Q: A phenylalanine sits on one of the target's helices, with a binder tryptophan and isoleucine against it. The target is the DNA-methyltransferase subunit M of a Helicobacter type I restriction-modification system.

Target sequence: MAHSYKTLAQTLFKSADKLRKNIDAAEYKHIVLGLVFLKYISDSFQATFERVQNEGGDTEDKDEYLAYNAFFVPTKARWGYIMENAKQSNIGSLLDNAMQTIEQENPSLKGVLPKVYAKENLDSICLGGLIDLLSNLSLQGDSTQSSDILGHIFEYFLGEFA

Starting minibinder, 89 residues: MKREELLKLYKKDRKVFEKIKAAEKKGDKKKTKELKKEFNKIQKILAKANYENNKEKYKLPKDPEIRFWMLQIIFGFKDRKEAEEVVNQ

Predicted structure:
């Protein structure tokens, strides 16, 4: 099975395309890319959490995350929590709440994250599918490898819509 | 900028943010406006430093809307003109 960035991005594109029929084109870009950013933020947090824990530090001390240039992610905004709730009919509201709480804890993100997931016309089953798909993508390994994968996904995905 | 200086500035940024929240809760519009000016100044310095330290890890997209969105999320830029000036040097 190919492990290329193109294969990963093609899978995300196909999943996003399922939403196109029911929502505005600019809006569905934000829906998919917002989820990619949320996963990125959560994975960066998790890597830092594990580092702090292994060093015997306080994982609830927000200053520990500043030292590693990572955003603090509250419990209900972590990807693990989102995965556990991906099949619930209110997953759109949970995603919007996740975006809001991340912004409340991280000054640099105020007003930046999308809060578009609770809309009535946005299919919760499709959102759950996108969450499952992103969860199956390999972002494991060091942060350099994860950043490379995300960068190429953005470039490929934007190439399909440009 | 040295890592120690960056960390001090991140901590100052967090303190100013908390002061903004307190001033907004009290309805002190003058203090809120002044604190937001200080906050924006710190954010500009941090975004530039974060970009210079980490730019090699990311490929910026050509689409200008998504490009700026990525600059905001990953590096912390708040102003499109300022972001493009730093990136295009």
């Amino acid at each position: 099975m190919a492990h290329s960035y193109k294969t990963l991005a093609q899978t995300l594109f196909k999943s996003a395309d399922k939403l196109r029929k029911n929502i505005d084109a600019a809006e569905y870009k934000h829906i998919v890319l917002g989820l990619v950013f949320l996963k990125y933020i959560s994975d960066s947090f998790q890597a830092t959490f594990e580092r702090v824990q292994n060093e015997g530090g306080d994982t609830e001390d927000k200053d520990e995350y500043l030292a590693y240039n990572a955003f603090f992610v509250p419990t209900k905004a972590r990807w693990g929590y989102i995965m556990e709730n991906a099949k619930q009919s209110n997953i759109g509201s949970l995603l919007d709440n996740a975006m809001q709480t991340i912004e409340q804890e991280n000054p640099s993100l105020k007003g930046v994250l999308p809060k578009v997931y609770a809309k009535e016309n946005l299919d919760s089953i499709c959102l759950g599918g996108l969450i499952d798909l992103l969860s199956n993508l390999s972002l494991q390994g060091d942060s350099t490898q994860s950043s490379d994968i995300l960068g190429h996904i953005f470039e490929y995905f934007l190439g399909e819509f440009a | 900028m040295k890592r120690e200086e960056l960390l001090k500035l991140y901590k100052k940024d967090r303190k100013v943010f908390e002061k903004i929240k307190a001033a907004e809760k009290k309805g002190d519009k003058k203090k809120t406006k002044e604190l937001k000016k200080e906050f924006n100044k710190i954010q500009k310095i941090l975004a530039k430093a974060n970009y210079e330290n980490n730019k090699e890890k990311y490929k910026l997209p050509k689409d200008p809307e998504i490009r700026f969105w990525m600059l905001q999320i990953i590096f912390g830029f708040k102003d499109r003109k300022e972001a493009e000036e730093v990136v295009n040097q």

How are its mutants judged?

A: Structures and binding changes alike come from a computational model, not from measurement. Each mutant is compared with the parent, the best design so far, and replaces it only by ranking higher.

Q: Do D63→S, W69→F, M70→V and I73→K make the binder stickier? Binder D63 grazes target K29 and L158, M70 meets target F154, and W69 and I73 share target F37 and V112.

A: No, far less sticky in the prediction, with no reliable pose. A lysine among hydrophobic side chains is probably costly, though any of the edits could contribute.

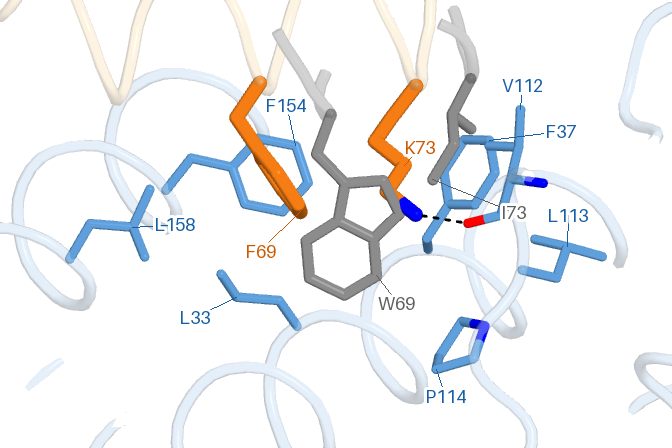
W69→F and I73→K near target L33, F37 and V112, with old side chains gray, new ones orange and target residues blue. These views use one predicted model apiece and draw its polar contacts as dashes; the discussion ignores those that don't recur across predictions.

Q: Do R3→M and L7→W improve binding? In the first helix, R3 hydrogen-bonds to the backbone of target A67, and L7 rests against target L66 and A67.

A: No, a predicted regression, with placement uncertain. Methionine cannot donate that bond, and tryptophan may be too bulky.

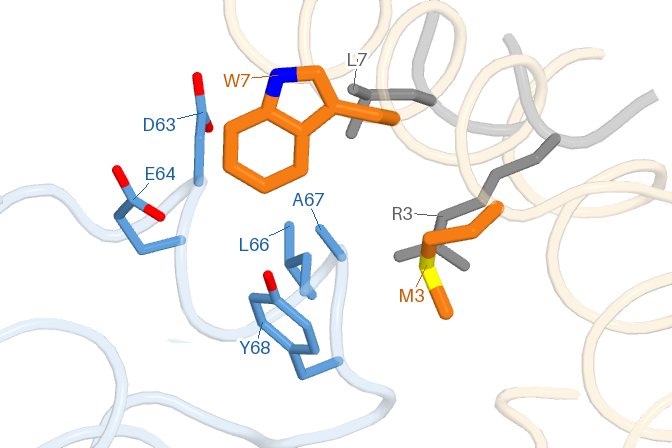
R3→M and L7→W beside target L66, A67 and Y68.

Q: Is K15→S, K25→E, I66→L and W69→F an improvement over the parent? Neither lysine has a steady contact, I66 touches target L33 and L158, and W69 bonds to the backbone of target V112.

A: No, it's modelled as a step backward, without a dependable pose. Phenylalanine lacks tryptophan's ring NH and covers less surface, which may matter.

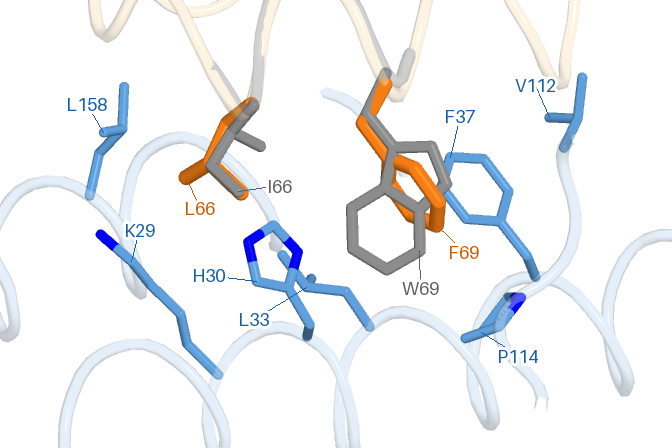
W69→F and I66→L near target L33, F37 and L158.

Q: Is L7→Q with I66→K worth pursuing? L7 lies against target L66 and A67, and I66 against target L33 and L158.

A: No, it is expected to bind worse. No clear pose emerges, but polar side chains probably suit these greasy patches poorly.

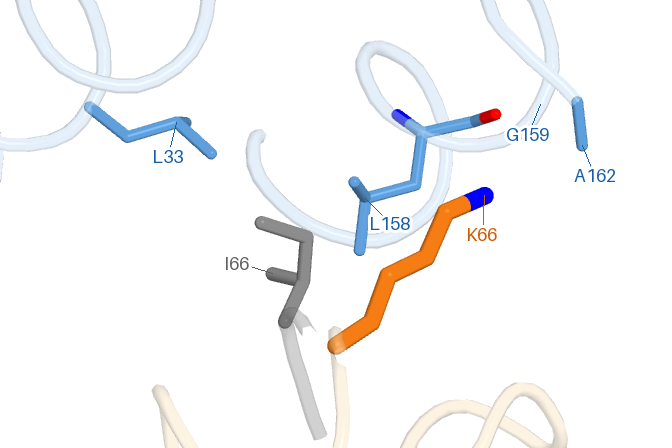
I66→K laid onto the parent's pose, near target L33 and L158.

Q: Do K59→Y and W69→Q make it stickier? Loop residue K59 touches target E155, while W69 spans target L33, F37 and P114.

A: No, it is computed to be much less sticky and has no settled position. Losing the broad aromatic ring is a plausible cause, though K59→Y comes with it.

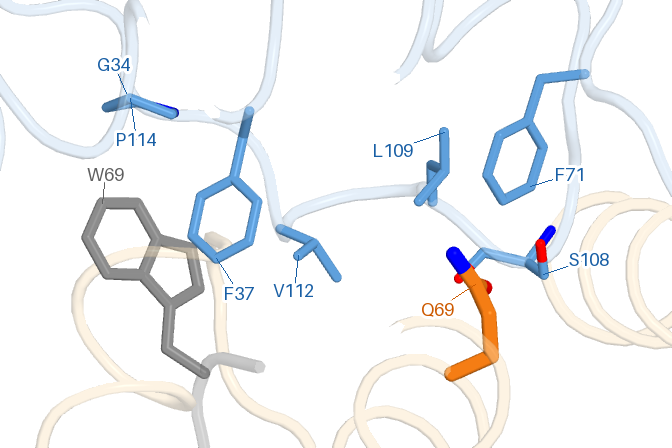
W69→Q overlaid on the parent's pose, by target F37, V112 and P114.

Q: Do Y10→V, R14→W, Y58→L and P61→R represent an improvement? Y10, R14 and Y58 hydrogen-bond to target N69, E105 and Y40 respectively, and P61 meets target L158.

A: No, a modelled regression, with the pose unresolved. Disrupting those bonds could hurt, as could loosening the loop by removing proline.

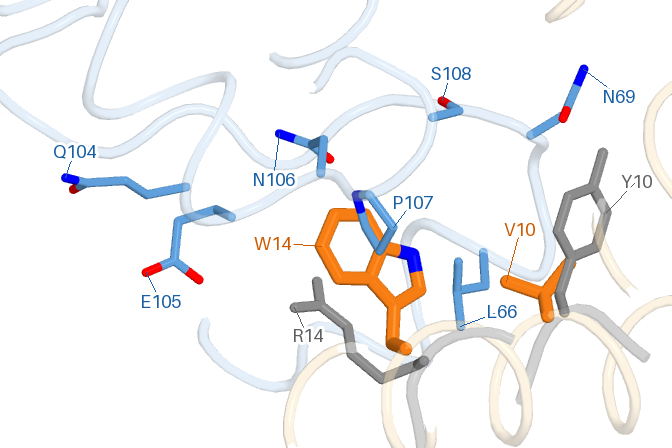
R14→W and Y10→V on the parent's pose, near target L66, N69 and E105.

Q: Does Y10→S with K78→M improve on the parent? Y10 touches target L66 and bonds to target N69; K78 bonds to the backbone of target S108 and K110.

A: Yes, a predicted improvement, and both edits carry forward. S10 still touches target L66 and M78 lies against target S108, without those bonds. Elsewhere, N50 reaches target N69 and I66 reaches target F154, so a shift in seating may compensate.

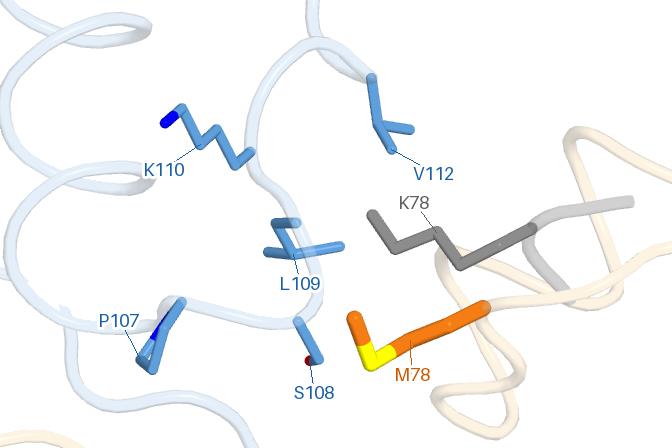
K78→M beside target S108 and K110.

Q: Is S10→E with R14→D worth pursuing? S10 touches target L66, and R14 now forms a salt bridge with target D63.

A: No, predicted binding is far worse, with no trustworthy pose. The new carboxylates are probably repelled by target D63 and E64.

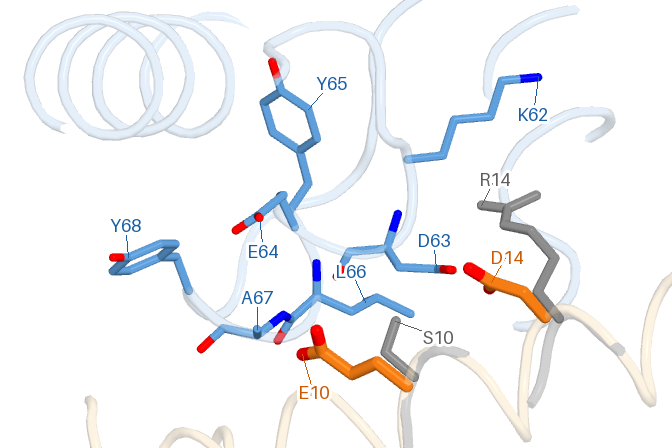
R14→D and S10→E superimposed on the parent's pose, near target D63, E64 and L66.

Q: Do K48→E and K57→N make it stickier? In the second helix, K48 has no steady partner and K57 only brushes target S147 and D148.

A: No, the model finds it far less sticky and cannot place it reliably. Those sparse contacts don't explain the loss.

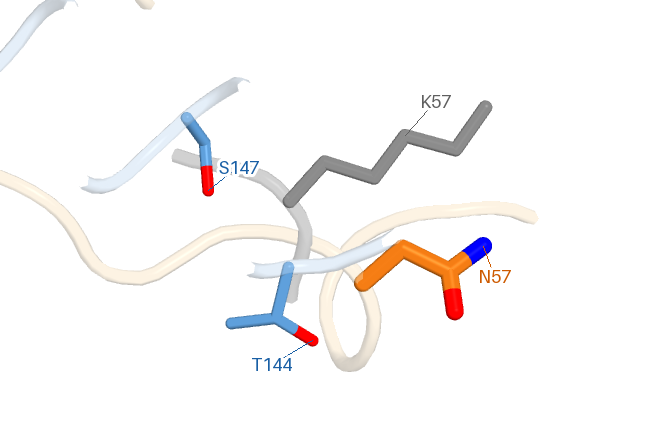
K57→N near target T144 and S147.

Q: Do S10→I, K11→Y, F39→I and I74→M improve binding? The old residues touch target L66, D63, P107 and Y40 respectively.

A: No, a large predicted regression, with no clear docking. Aromatic rings stack well on proline, so losing F39 may be part of it.

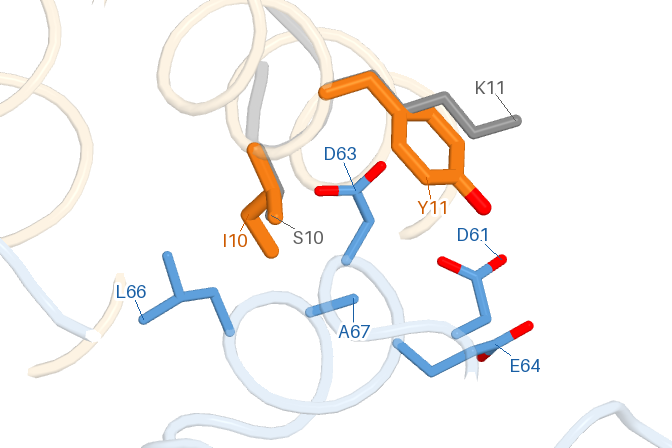
S10→I and K11→Y on the parent's pose, beside target D63 and L66.

Q: Is S10→Y with I66→L an improvement over the parent? S10 meets target L66, and I66 meets target L33 and F154.

A: No, a computed step backward. The pose is uncertain, and the contacts offer no clear reason.

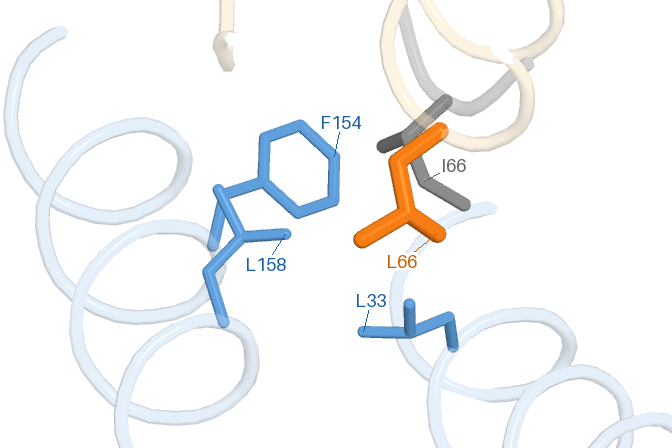
I66→L among target L33, F154 and L158.

Q: Is Y58→E with I66→V worth pursuing? Y58 bonds to target Y40 and touches target L150; I66 sits against target L33 and F154.

A: No, it is expected to bind far worse and lacks a convincing pose. Both edits remove hydrophobic surface, which likely loosens the fit.

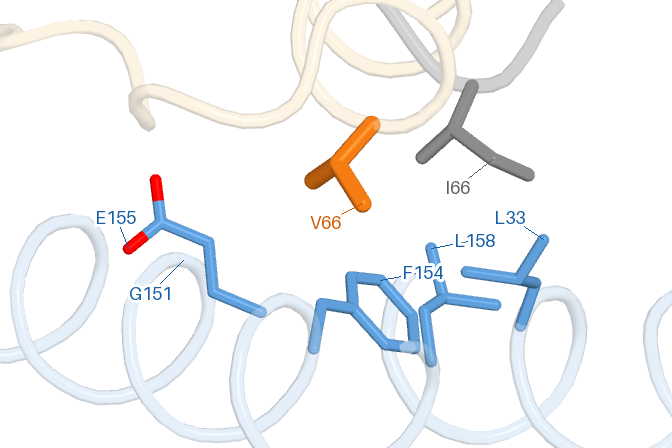
I66→V near target L33, F154 and L158.

Q: Do I73→T and M78→K make it stickier? I73 contacts target F37, I41, V112 and L113, and M78 touches target S108.

A: Yes, stickier by prediction, so this becomes the parent. T73 keeps only target F37, while K78 regains its backbone bonds to target S108 and K110. These may offset the lost packing, though lysine also belonged to an earlier, lower-ranked parent. W69 loses its bond to target V112, suggesting that bond is dispensable.

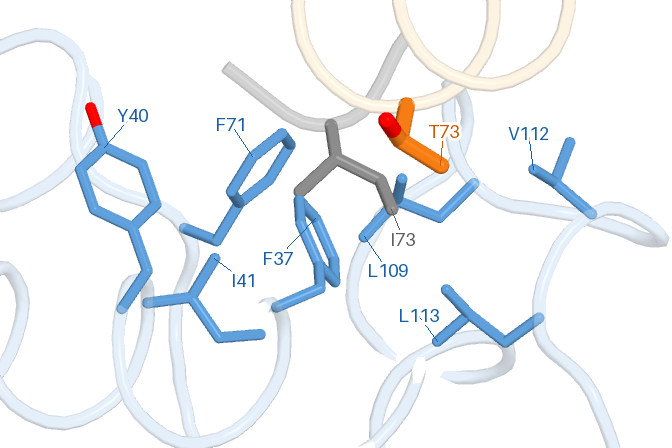
I73→T near target F37, I41, V112 and L113.

Q: Do K36→E and I66→L represent an improvement? K36 has no steady contact, and I66 now touches target K29, L33 and L158.

A: Yes, a modelled improvement, and both are kept. E36 has no lasting partner either, binder L66 fits against target L33, F154 and L158, and E65 gains a salt bridge with target K29. I66→L also appears in two losing mutants, so any benefit seems to depend on the surrounding sequence.

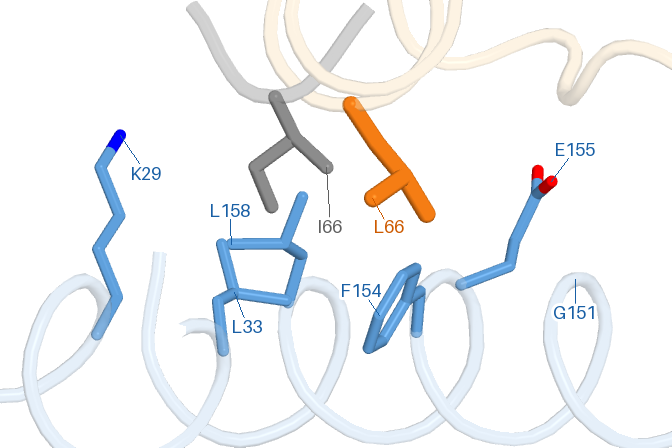
I66→L beside target K29, L33, F154 and L158.

Q: Do S10→Y, K11→R, E65→K and M70→Y improve on the parent? S10, K11 and M70 touch target L66, D63 and F154 respectively, and E65 holds that new bridge.

A: Yes, a predicted improvement, and all four carry forward. Y10 covers target D63, L66 and A67, R11 forms salt bridges with target D61 and D63, and Y70 lies over target G151 and F154. Together these gains apparently outweigh the bridge lost with E65.

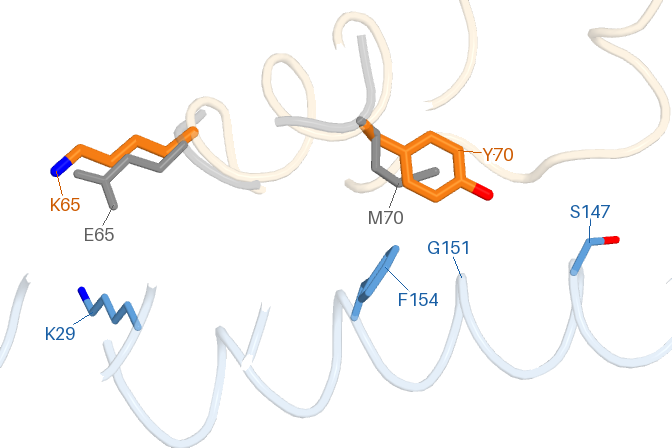
M70→Y and E65→K near target K29, G151 and F154.

Q: Is A47→K with V86→A worth pursuing? Neither old residue steadily contacts the target.

A: No, computed binding is far worse. K47 gains a bond to the backbone of target S108, but R11 loses its bridge to target D63. The contacts don't readily explain so large a drop; the binder's own packing may suffer.

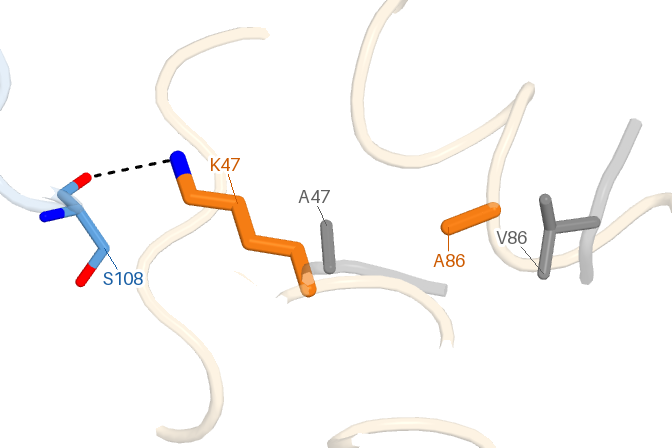
A47→K and V86→A, with target S108.

Q: Do E24→W and L66→W make it stickier? E24 pairs with target K110, and binder L66 nestles among target L33, F154, E155 and L158.

A: No, far less sticky in the model. W24 has no steady contact, and W66 trades target F154 and E155 for target K29 and H30. The lost salt bridge and an oversized ring may both contribute.

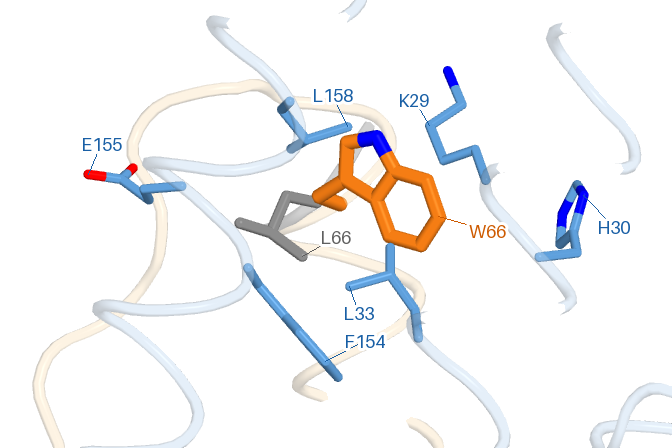
L66→W near target K29, H30, L33 and F154.

Q: Do R11→D and L66→V improve binding? R11 bridges target D61 and D63, and binder L66 occupies the patch around target L33 and F154.

A: No, a large predicted regression, with no reliable placement. Aspartate would face like charges, and valine may be too short for the patch.

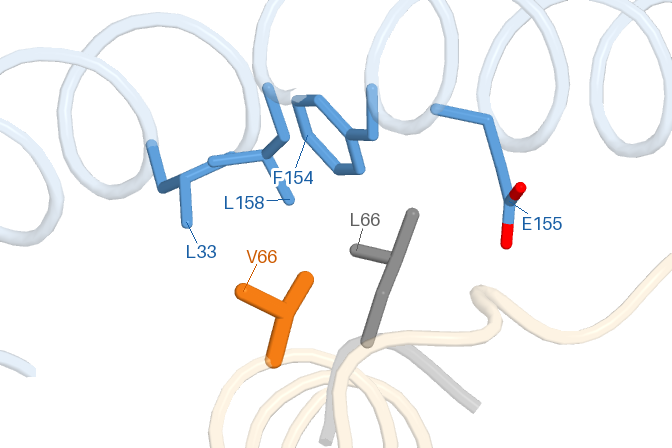
L66→V beside target L33, F154 and L158.

Q: Which design ranks best overall?

A: The parent made by S10→Y, K11→R, E65→K and M70→Y, which is predicted to bind far better than the start. Its net edits are K11→R, K36→E, E65→K, I66→L, M70→Y and I73→T, since positions 10 and 78 return to their starting residues.

Its sequence: MKREELLKLYRKDRKVFEKIKAAEKKGDKKKTKELEKEFNKIQKILAKANYENNKEKYKLPKDPKLRFWYLQTIFGFKDRKEAEEVVNQ

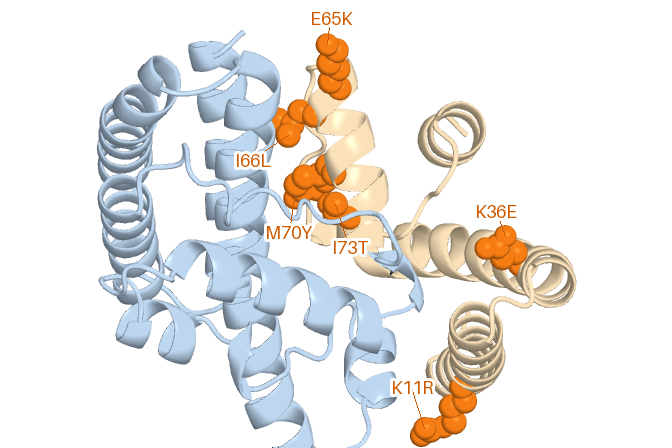
The whole final complex, with the target pale blue, the binder pale orange and side chains that differ from the start as orange spheres.

Q: What does this target want from a binder?

A: The edits come in groups, so individual preferences are inferences. On the binder's third helix, the predictions favor hydrophobic cover for target L33, F154 and L158: leucine at 66, tryptophan at 69 and tyrosine at 70. Threonine at 73 suffices against target F37.

On the first helix, they favor arginines at 11 and 14 facing the acidic patch around target D63, arginine at 3 for target E64, leucine at 7 against target A67, and glutamate at 24 opposite target K110. Position 10 takes serine or tyrosine depending on context. Farther along, F39 rests on target P107, Y58 bonds to target Y40, and K78 bonds to the backbone of target S108.

The predictions disfavor combinations that put acids at binder positions 10, 11, 14 or 58, lysine at 66 or 73, valine or tryptophan at 66, or a smaller residue at 69. They also argue for care away from the interface, where edits to residues with little target contact can still cost a great deal.